Fitting a nanobody to a bacterial XRE family transcriptional regulator

This site on a bacterial XRE family transcriptional regulator mixes nonpolar side chains with a glutamate and exposed backbone groups. A binder must cover the greasy surface without leaving polar atoms cut off from water and unpaired.

Target: MRKSISDSITKTVRDLNKSGLVDDITLRNIEKLCLPEVKDYSPKKITEIRKRFNLSQAALASVFNISTSTVQKWEQGNKKPTGASRKLLDIMERKGLEALM

Starting nanobody: QVQLQESGGGLVQAGGSLRLSCTASGRTSSLKQMGWFRQAPGKEREFVATVVLIRGITDYADSVKGRFTISRDNAKNTVYLQMNSLKPEDTAVYYCAAARRLVFGAEEGYDYWGQGTQVTVSS

Modelled complex:
């Protein structure tokens, strides 16, 4: 579900809940469906994104301002990207590398 | 139009060092990356090193990591390739290249090319 549509639906249902027209269980269920998808980045997906932009692991680390060993661990599956890094991967994937510069 | 002028090539013994320079002239404000490629006799041209001009982010071919360093001087529109611990396998014509987009090692993305400078590393 696209974020802008998801935000609109969630706001509407919260307003209805405040007015008593939608119960708490219904609100909670709709919010679960409309939460922005937190993308899980598999090791393979991270490698695919990096190579799409012709970056070494060291260059990706420099763009994200993290250590090269952190990128290596992501691609080995020994560590998962955290909140800020997941956002940066999302921006890079959807809008390209120049959006991070 | 952008013109690239390389200098600093030559003959050096294995284990030695050279520093290549490349100066850009013309509409240089459009450039986002500059880098170096090389072509040995009978081989395809290969990526060596690149630098993102605004942020100084660098990348290198695996074969030169730890031995070569790219740097830039934006005030002079110049990039340098410091080549240390040279090997006979580094013998090639070295080309400066510049791009208007962030392309890193993707040769096809480089818009402007120098004429090349010969580096020869003897045993």
């Amino acid at each position: 579900m696209r974020k802008s549509i998801s935000d609109s639906i969630t706001k509407t249902v919260r307003d209805l809940n405040k007015s008593g027209l939608v119960d708490d269980i219904t609100l909670r269920n709709i919010e679960k469906l409309c939460l922005p998808e937190v993308k899980d980045y598999s090791p393979k997906k991270i490698t695919e994104i990096r190579k799409r932009f012709n970056l070494s692991q060291a260059a990706l680390a420099s763009v994200f301002n993290i250590s090269t060993s952190t990128v290596q661990k992501w691609e080995q599956g020994n560590k998962k990207p955290t909140g800020a890094s997941r956002k940066l991967l999302d921006i890079m994937e959807r809008k390209g590398l120049e959006a991070l510069m | 139009q952008v013109q690239l002028q390389e200098s600093g090539g030559g003959l050096v013994q294995a284990g030695g060092s050279l520093r290549l320079s490349c100066t850009a002239s013309g509409r240089t404000s459009s450039l986002k990356q500059m880098g170096w490629f090389r072509q040995a006799p009978g081989k395809e041209r290969e990526f060596v090193a690149t630098v993102v001009l605004i942020r100084g982010i660098t990348d290198y071919a695996d074969s030169v990591k730890g031995r070569f360093t790219i740097s830039r001087d934006n005030a002079k529109n110049t990039v340098y390739l410091q080549m240390n611990s040279l090997k006979p396998e580094d013998t090639a014509v070295y080309y400066c290249a510049a791009a208007r987009r962030l392309v890193f090692g993707a040769e096809e993305g480089y818009d402007y090319w120098g004429q090349g400078t010969q580096v020869t590393v003897s045993s």

All structures and binding effects here are computed, not measured. Numbering is sequential along each chain, not by an antibody scheme. Each variant is compared with the baseline, the best design so far, and only improvements are carried forward.

Does p.Leu102Met/p.Phe104Tyr hurt the nanobody's binding?

Result: Yes, it hurts predicted binding. In the binder's CDR3 loop, Leu102 rests against target Leu97, Glu98 and Met101, and Phe104 against target Leu55, Ala59 and Leu97. The variant cannot be placed reliably; a more flexible chain or an added hydroxyl may suit this largely nonpolar patch poorly.

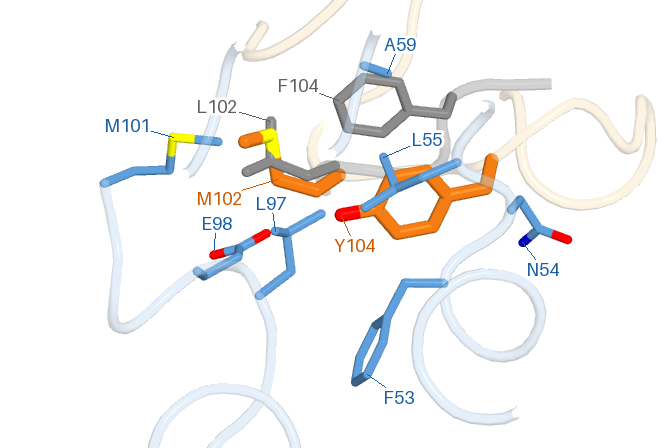
Variant p.Leu102Met/p.Phe104Tyr on the earlier pose, with old side chains gray, new ones orange and target residues, including Leu55, Leu97 and Met101, blue. Only one of the repeated predictions is pictured each time, with dashes for its possible hydrogen bonds; a bond that most other predictions lack is treated as absent in the text.

Does p.Lys32Arg/p.Asp59Ser undermine what the baseline does well?

Result: Yes, it undermines modelled binding. Binder Lys32 in CDR1 forms a salt bridge with target Glu98, while Asp59 in CDR2 hydrogen-bonds to the side chain and backbone of target Ser56. The new pose is uncertain, but arginine keeps the positive charge, making the lost carboxylate the likelier cause.

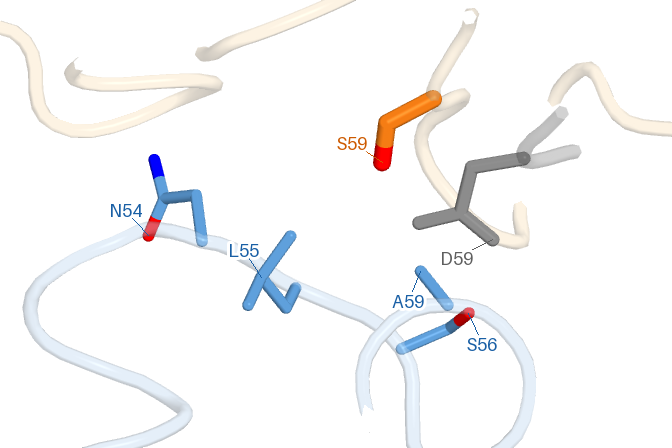
Substitution p.Asp59Ser near target Ser56 and Ala59.

Is p.Val52Thr/p.Val103Thr a gain-of-affinity variant?

Result: Yes, predicted affinity improves, and both substitutions enter the baseline. In CDR2, Thr52 meets target Met101 where valine had no steady contact; in CDR3, Thr103 only grazes target Asn54, as valine did. Binder Arg55 gains hydrogen bonds to the backbone of target Ser62 and Val63, while binder Phe104 leaves target Ala59. Threonine, valine's polar look-alike, may let the loops settle differently.

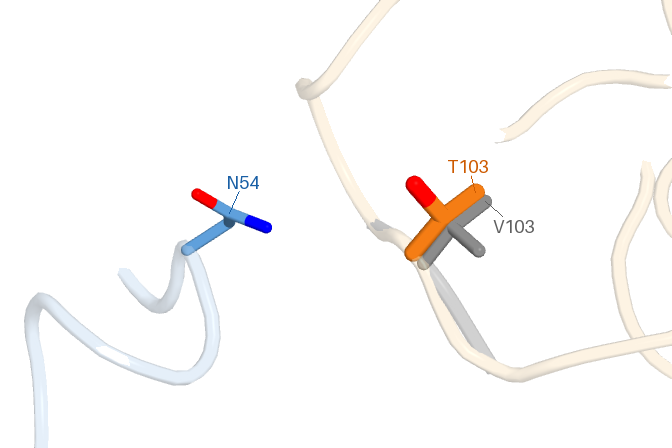
Substitution p.Val103Thr beside target Asn54.

Can p.Gln33Ala/p.Leu53Trp be regarded as beneficial for engaging the target?

Result: No, it is predicted to be highly detrimental, with no dependable pose. Neither Gln33 in CDR1 nor Leu53 in CDR2 steadily touches the target, so contacts do not explain the loss.

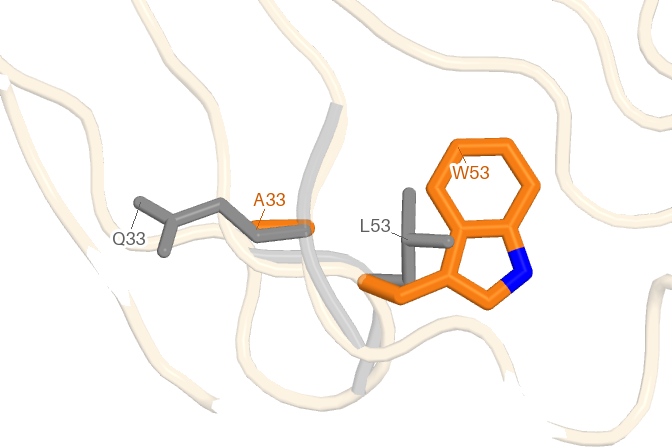
Variant p.Gln33Ala/p.Leu53Trp on the earlier pose, with no target residue close enough to draw.

Does p.Thr52Ile/p.Thr103His strengthen binding?

Result: No, computed binding gets much weaker. The binder's threonines lie by target Met101 and Asn54, respectively. Both replacements are larger and lack the hydroxyl, so crowding is plausible, though the new contacts are unresolved.

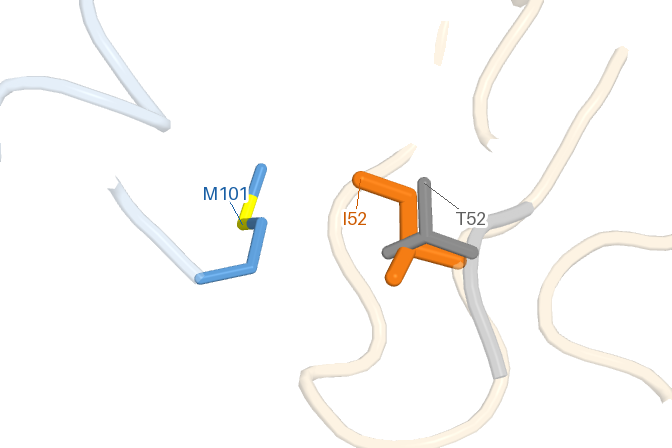
Substitution p.Thr52Ile beside target Met101.

Does p.Leu53Arg/p.Thr58Ile hurt binding?

Result: No, it is predicted to help, and both substitutions are kept. In CDR2, position 53 still has no steady partner and position 58 still only brushes target Ala59. Binder Leu102 even loses its backbone hydrogen bond to target Glu98, so the contacts leave this gain unexplained.

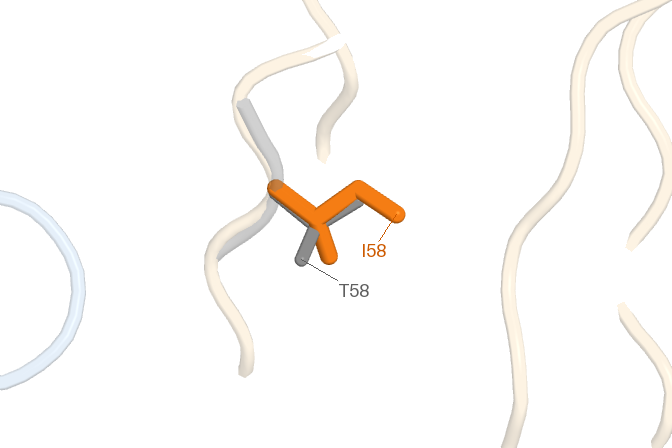
Substitution p.Thr58Ile, with no target residue close enough to draw.

Does p.Arg55Ser/p.Arg101Tyr undermine the baseline's hold?

Result: Yes, severely, according to the prediction. Arg55 in CDR2 hydrogen-bonds to the backbone of target Ser62, Val63 and Leu100, whereas Arg101 in CDR3 merely skims target Glu98. No clear pose emerges, perhaps because serine cannot span the carbonyls that arginine reaches.

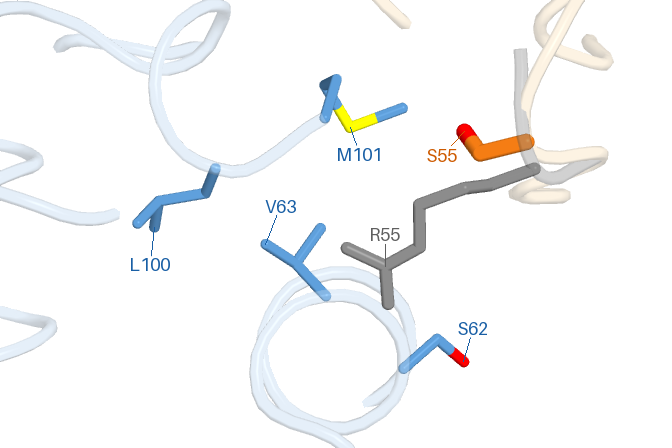
Substitution p.Arg55Ser on the earlier pose, near target Ser62, Val63 and Leu100.

Is p.Leu102Phe/p.Phe104Val a gain-of-affinity variant?

Result: No, it sharply reduces expected affinity and leaves the pose in doubt. Binder Leu102 and Phe104 share target Leu97. Both positions stay hydrophobic, but one grows and the other shrinks, suggesting that shape matters as well as greasiness.

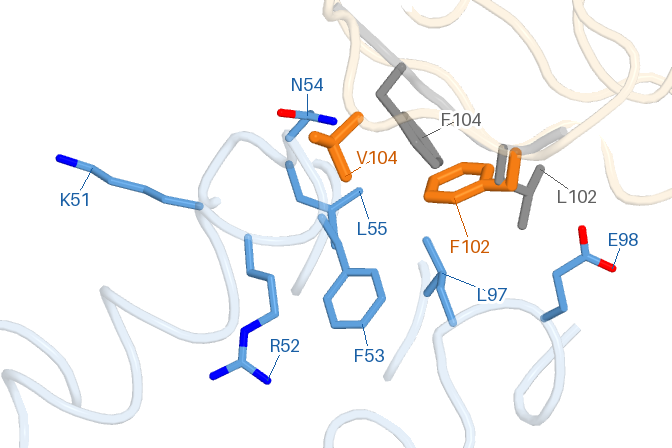
Variant p.Leu102Phe/p.Phe104Val on the earlier pose, near target Leu55, Leu97 and Glu98.

Can p.Arg55Gln/p.Leu102Arg be considered beneficial?

Result: No, it is very detrimental to modelled binding. Glutamine shortens the binder's reach toward the target backbone, and arginine brings charge where leucine covered target Leu97 and Met101. Either could explain why no convincing complex appears.

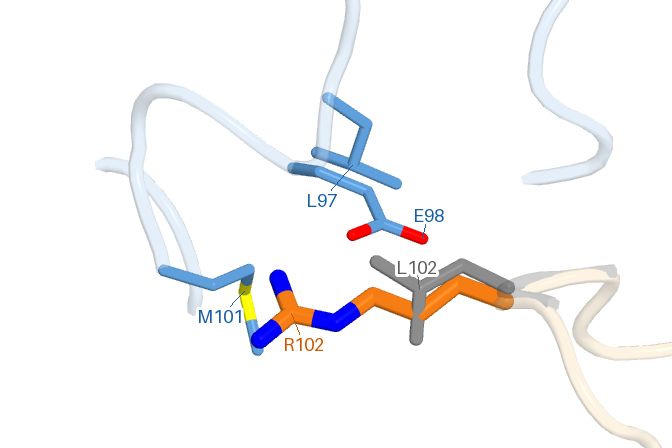
Substitution p.Leu102Arg on the earlier pose, near target Leu97, Glu98 and Met101.

Does p.Arg55Gln/p.Thr103Leu strengthen binding?

Result: No, predicted binding is far weaker, and placement is unreliable. Glutamine again probably cannot replace binder Arg55's hydrogen bonds. However, binder Thr103 now bonds through its backbone to target Asn54, which leucine might also disturb.

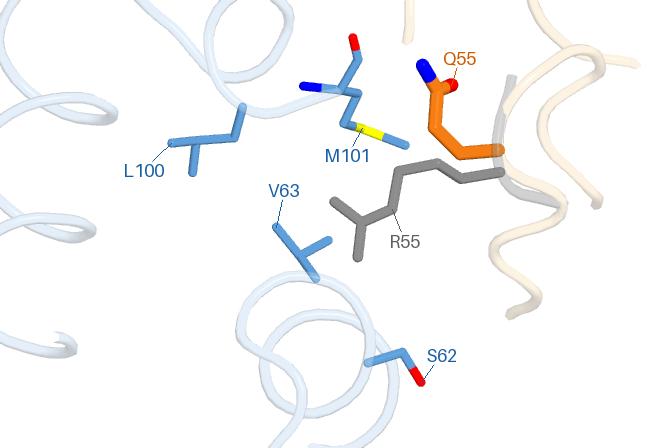
Substitution p.Arg55Gln near target Ser62, Val63 and Leu100.

Does p.Ile54Tyr/p.Asp59Tyr hurt binding?

Result: Yes, computed binding suffers greatly. Ile54 in CDR2 hardly reaches target Met101, but binder Asp59 fits against target Ser56 and Ala59. The new arrangement is unclear; a bulky ring probably cannot mimic a compact carboxylate accepting hydrogen bonds there.

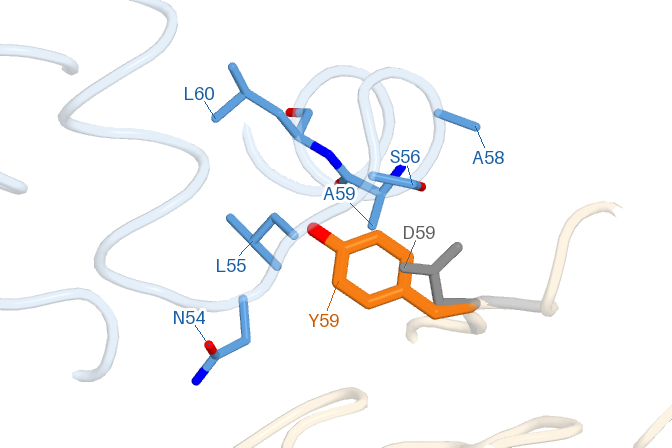
Substitution p.Asp59Tyr on the earlier pose, near target Ser56 and Ala59.

Does p.Thr52Val/p.Gly105Thr undermine the baseline?

Result: Yes, it undermines predicted binding. Binder Val52 gives up the contact with target Met101, and Thr105 in CDR3, like glycine, only grazes target Asn54. Binder Thr103 also loses its backbone bond to that asparagine, so both loops may contribute.

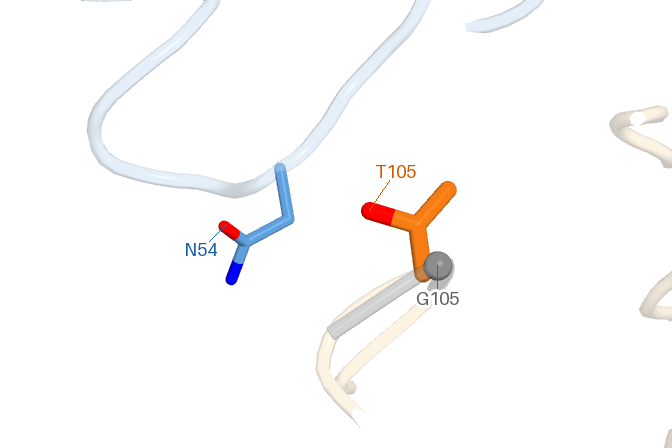
Substitution p.Gly105Thr beside target Asn54.

Is p.Gln33Leu/p.Gly105Asn a gain-of-affinity variant?

Result: Yes, modelled affinity improves, and this becomes the baseline. Where glycine scarcely met target Asn54, binder Asn105 nestles against it and hydrogen-bonds to its backbone through both main chain and amide side chain. That pairing plausibly explains the gain, although binder Leu33, still without steady target contact, could help indirectly.

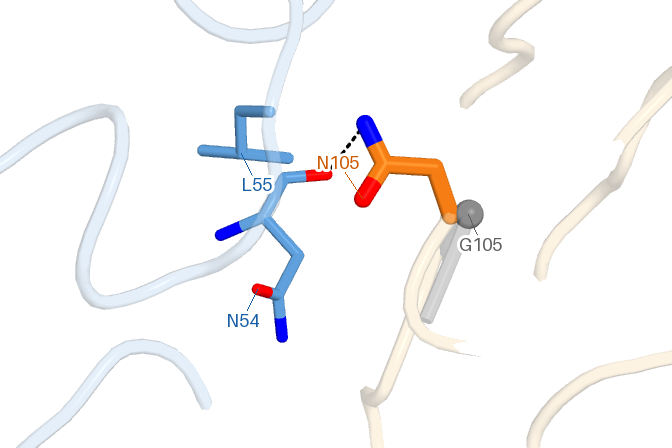
Substitution p.Gly105Asn near target Asn54 and Leu55.

Can p.Thr103Arg/p.Phe104Lys be regarded as beneficial?

Result: No, it is expected to be strongly detrimental. Binder Thr103 bonds to target Asn54, and the neighboring Phe104 covers target Asn54, Leu55 and Leu97. The variant has no trustworthy pose, possibly because burying charge against leucines is costly.

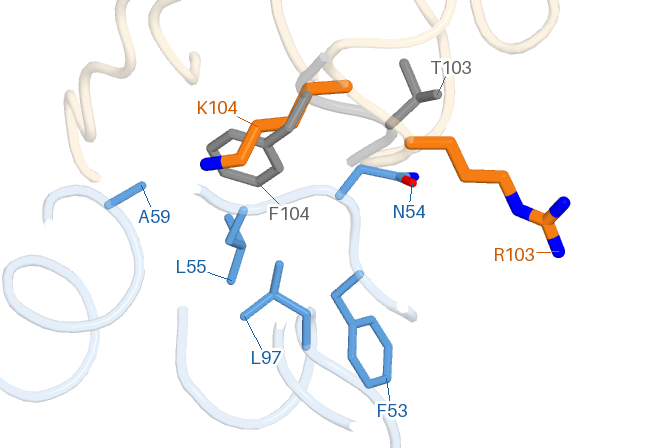
Variant p.Thr103Arg/p.Phe104Lys on the earlier pose, near target Asn54, Leu55 and Leu97.

Does p.Ile54Ser/p.Asp59Ser strengthen binding?

Result: No, predicted binding falls steeply, and the pose is undetermined. Short, neutral serine probably cannot reproduce binder Asp59's hold on target Ser56. Binder Ile54 may matter too, since neither position is changed alone.

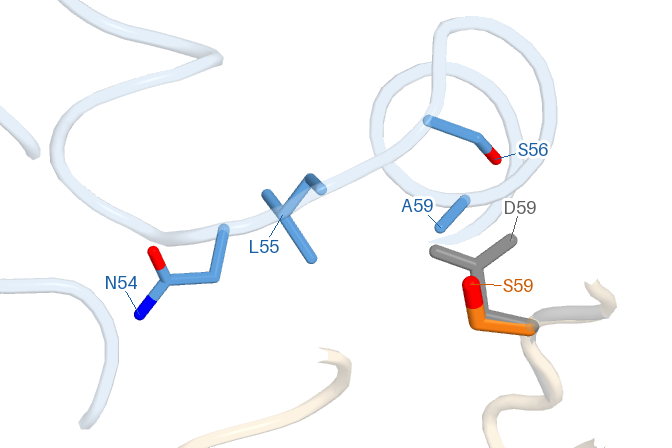
Substitution p.Asp59Ser on the earlier pose, near target Ser56 and Ala59.

Does p.Thr103Val/p.Asn105Gly hurt binding?

Result: Yes, it badly hurts modelled binding. Restoring these starting CDR3 residues replaces their hydrogen bonds to target Asn54 with glancing contact. Because main-chain bonds vanish too, the side chains may help hold the loop in position.

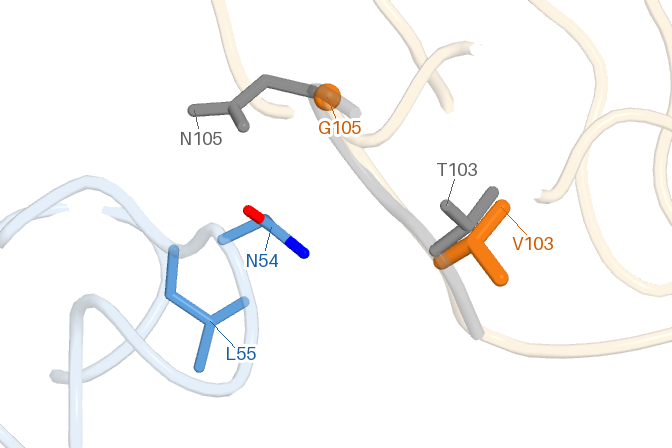
Variant p.Thr103Val/p.Asn105Gly near target Asn54 and Leu55.

Does p.Thr103Asn/p.Phe104His undermine what the baseline does well?

Result: Yes, predicted binding is much poorer, with no settled pose. Histidine is smaller and more polar than binder Phe104 and may cover target Leu55 and Leu97 less well. Replacing binder Thr103 could also shift the backbone that bonds to target Asn54.

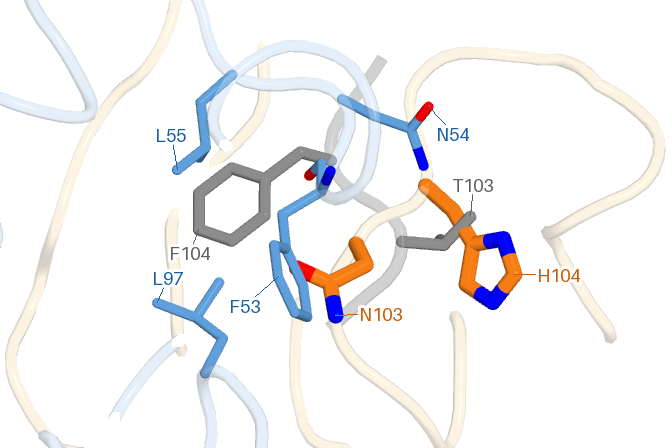
Variant p.Thr103Asn/p.Phe104His on the earlier pose, near target Asn54, Leu55 and Leu97.

The best design overall is p.Gln33Leu/p.Val52Thr/p.Leu53Arg/p.Thr58Ile/p.Val103Thr/p.Gly105Asn. It is predicted to bind far better than the start, with moderate confidence in its interface.

Final nanobody: QVQLQESGGGLVQAGGSLRLSCTASGRTSSLKLMGWFRQAPGKEREFVATVTRIRGIIDYADSVKGRFTISRDNAKNTVYLQMNSLKPEDTAVYYCAAARRLTFNAEEGYDYWGQGTQVTVSS

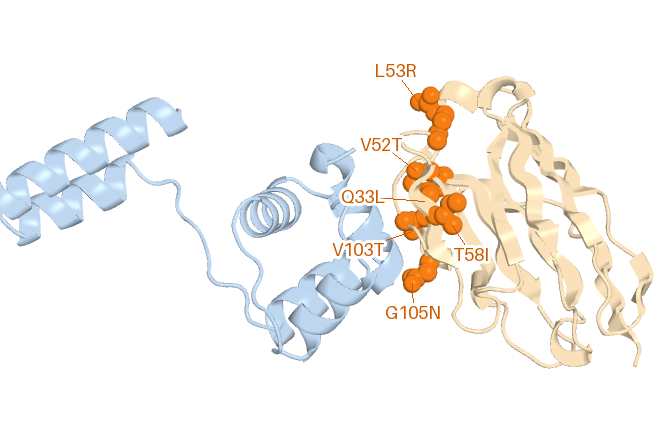
The final complex, with the target pale blue, the binder pale orange and side chains differing from the start as orange spheres.

The predictions favor a binder with a well-shaped hydrophobic center: leucine at 102 and phenylalanine at 104 around target Leu97, with Ile57 against target Ser62, Val63 and Met101, and Thr52 also meeting that methionine. Around it they favor polar partners: a long arginine donor at 55 for the target's backbone carbonyls, a compact aspartate acceptor at 59 for target Ser56, a positive lysine at 32 for target Glu98, and Thr103 and Asn105 along target Asn54.

They disfavor shortening binder Arg55, replacing Asp59, enlarging Thr103, or changing size or polarity at 102 and 104. Since the substitutions come in pairs, each single-position preference remains an inference, and even binder positions without steady contacts, such as 33 and 53, cannot be assumed free to vary.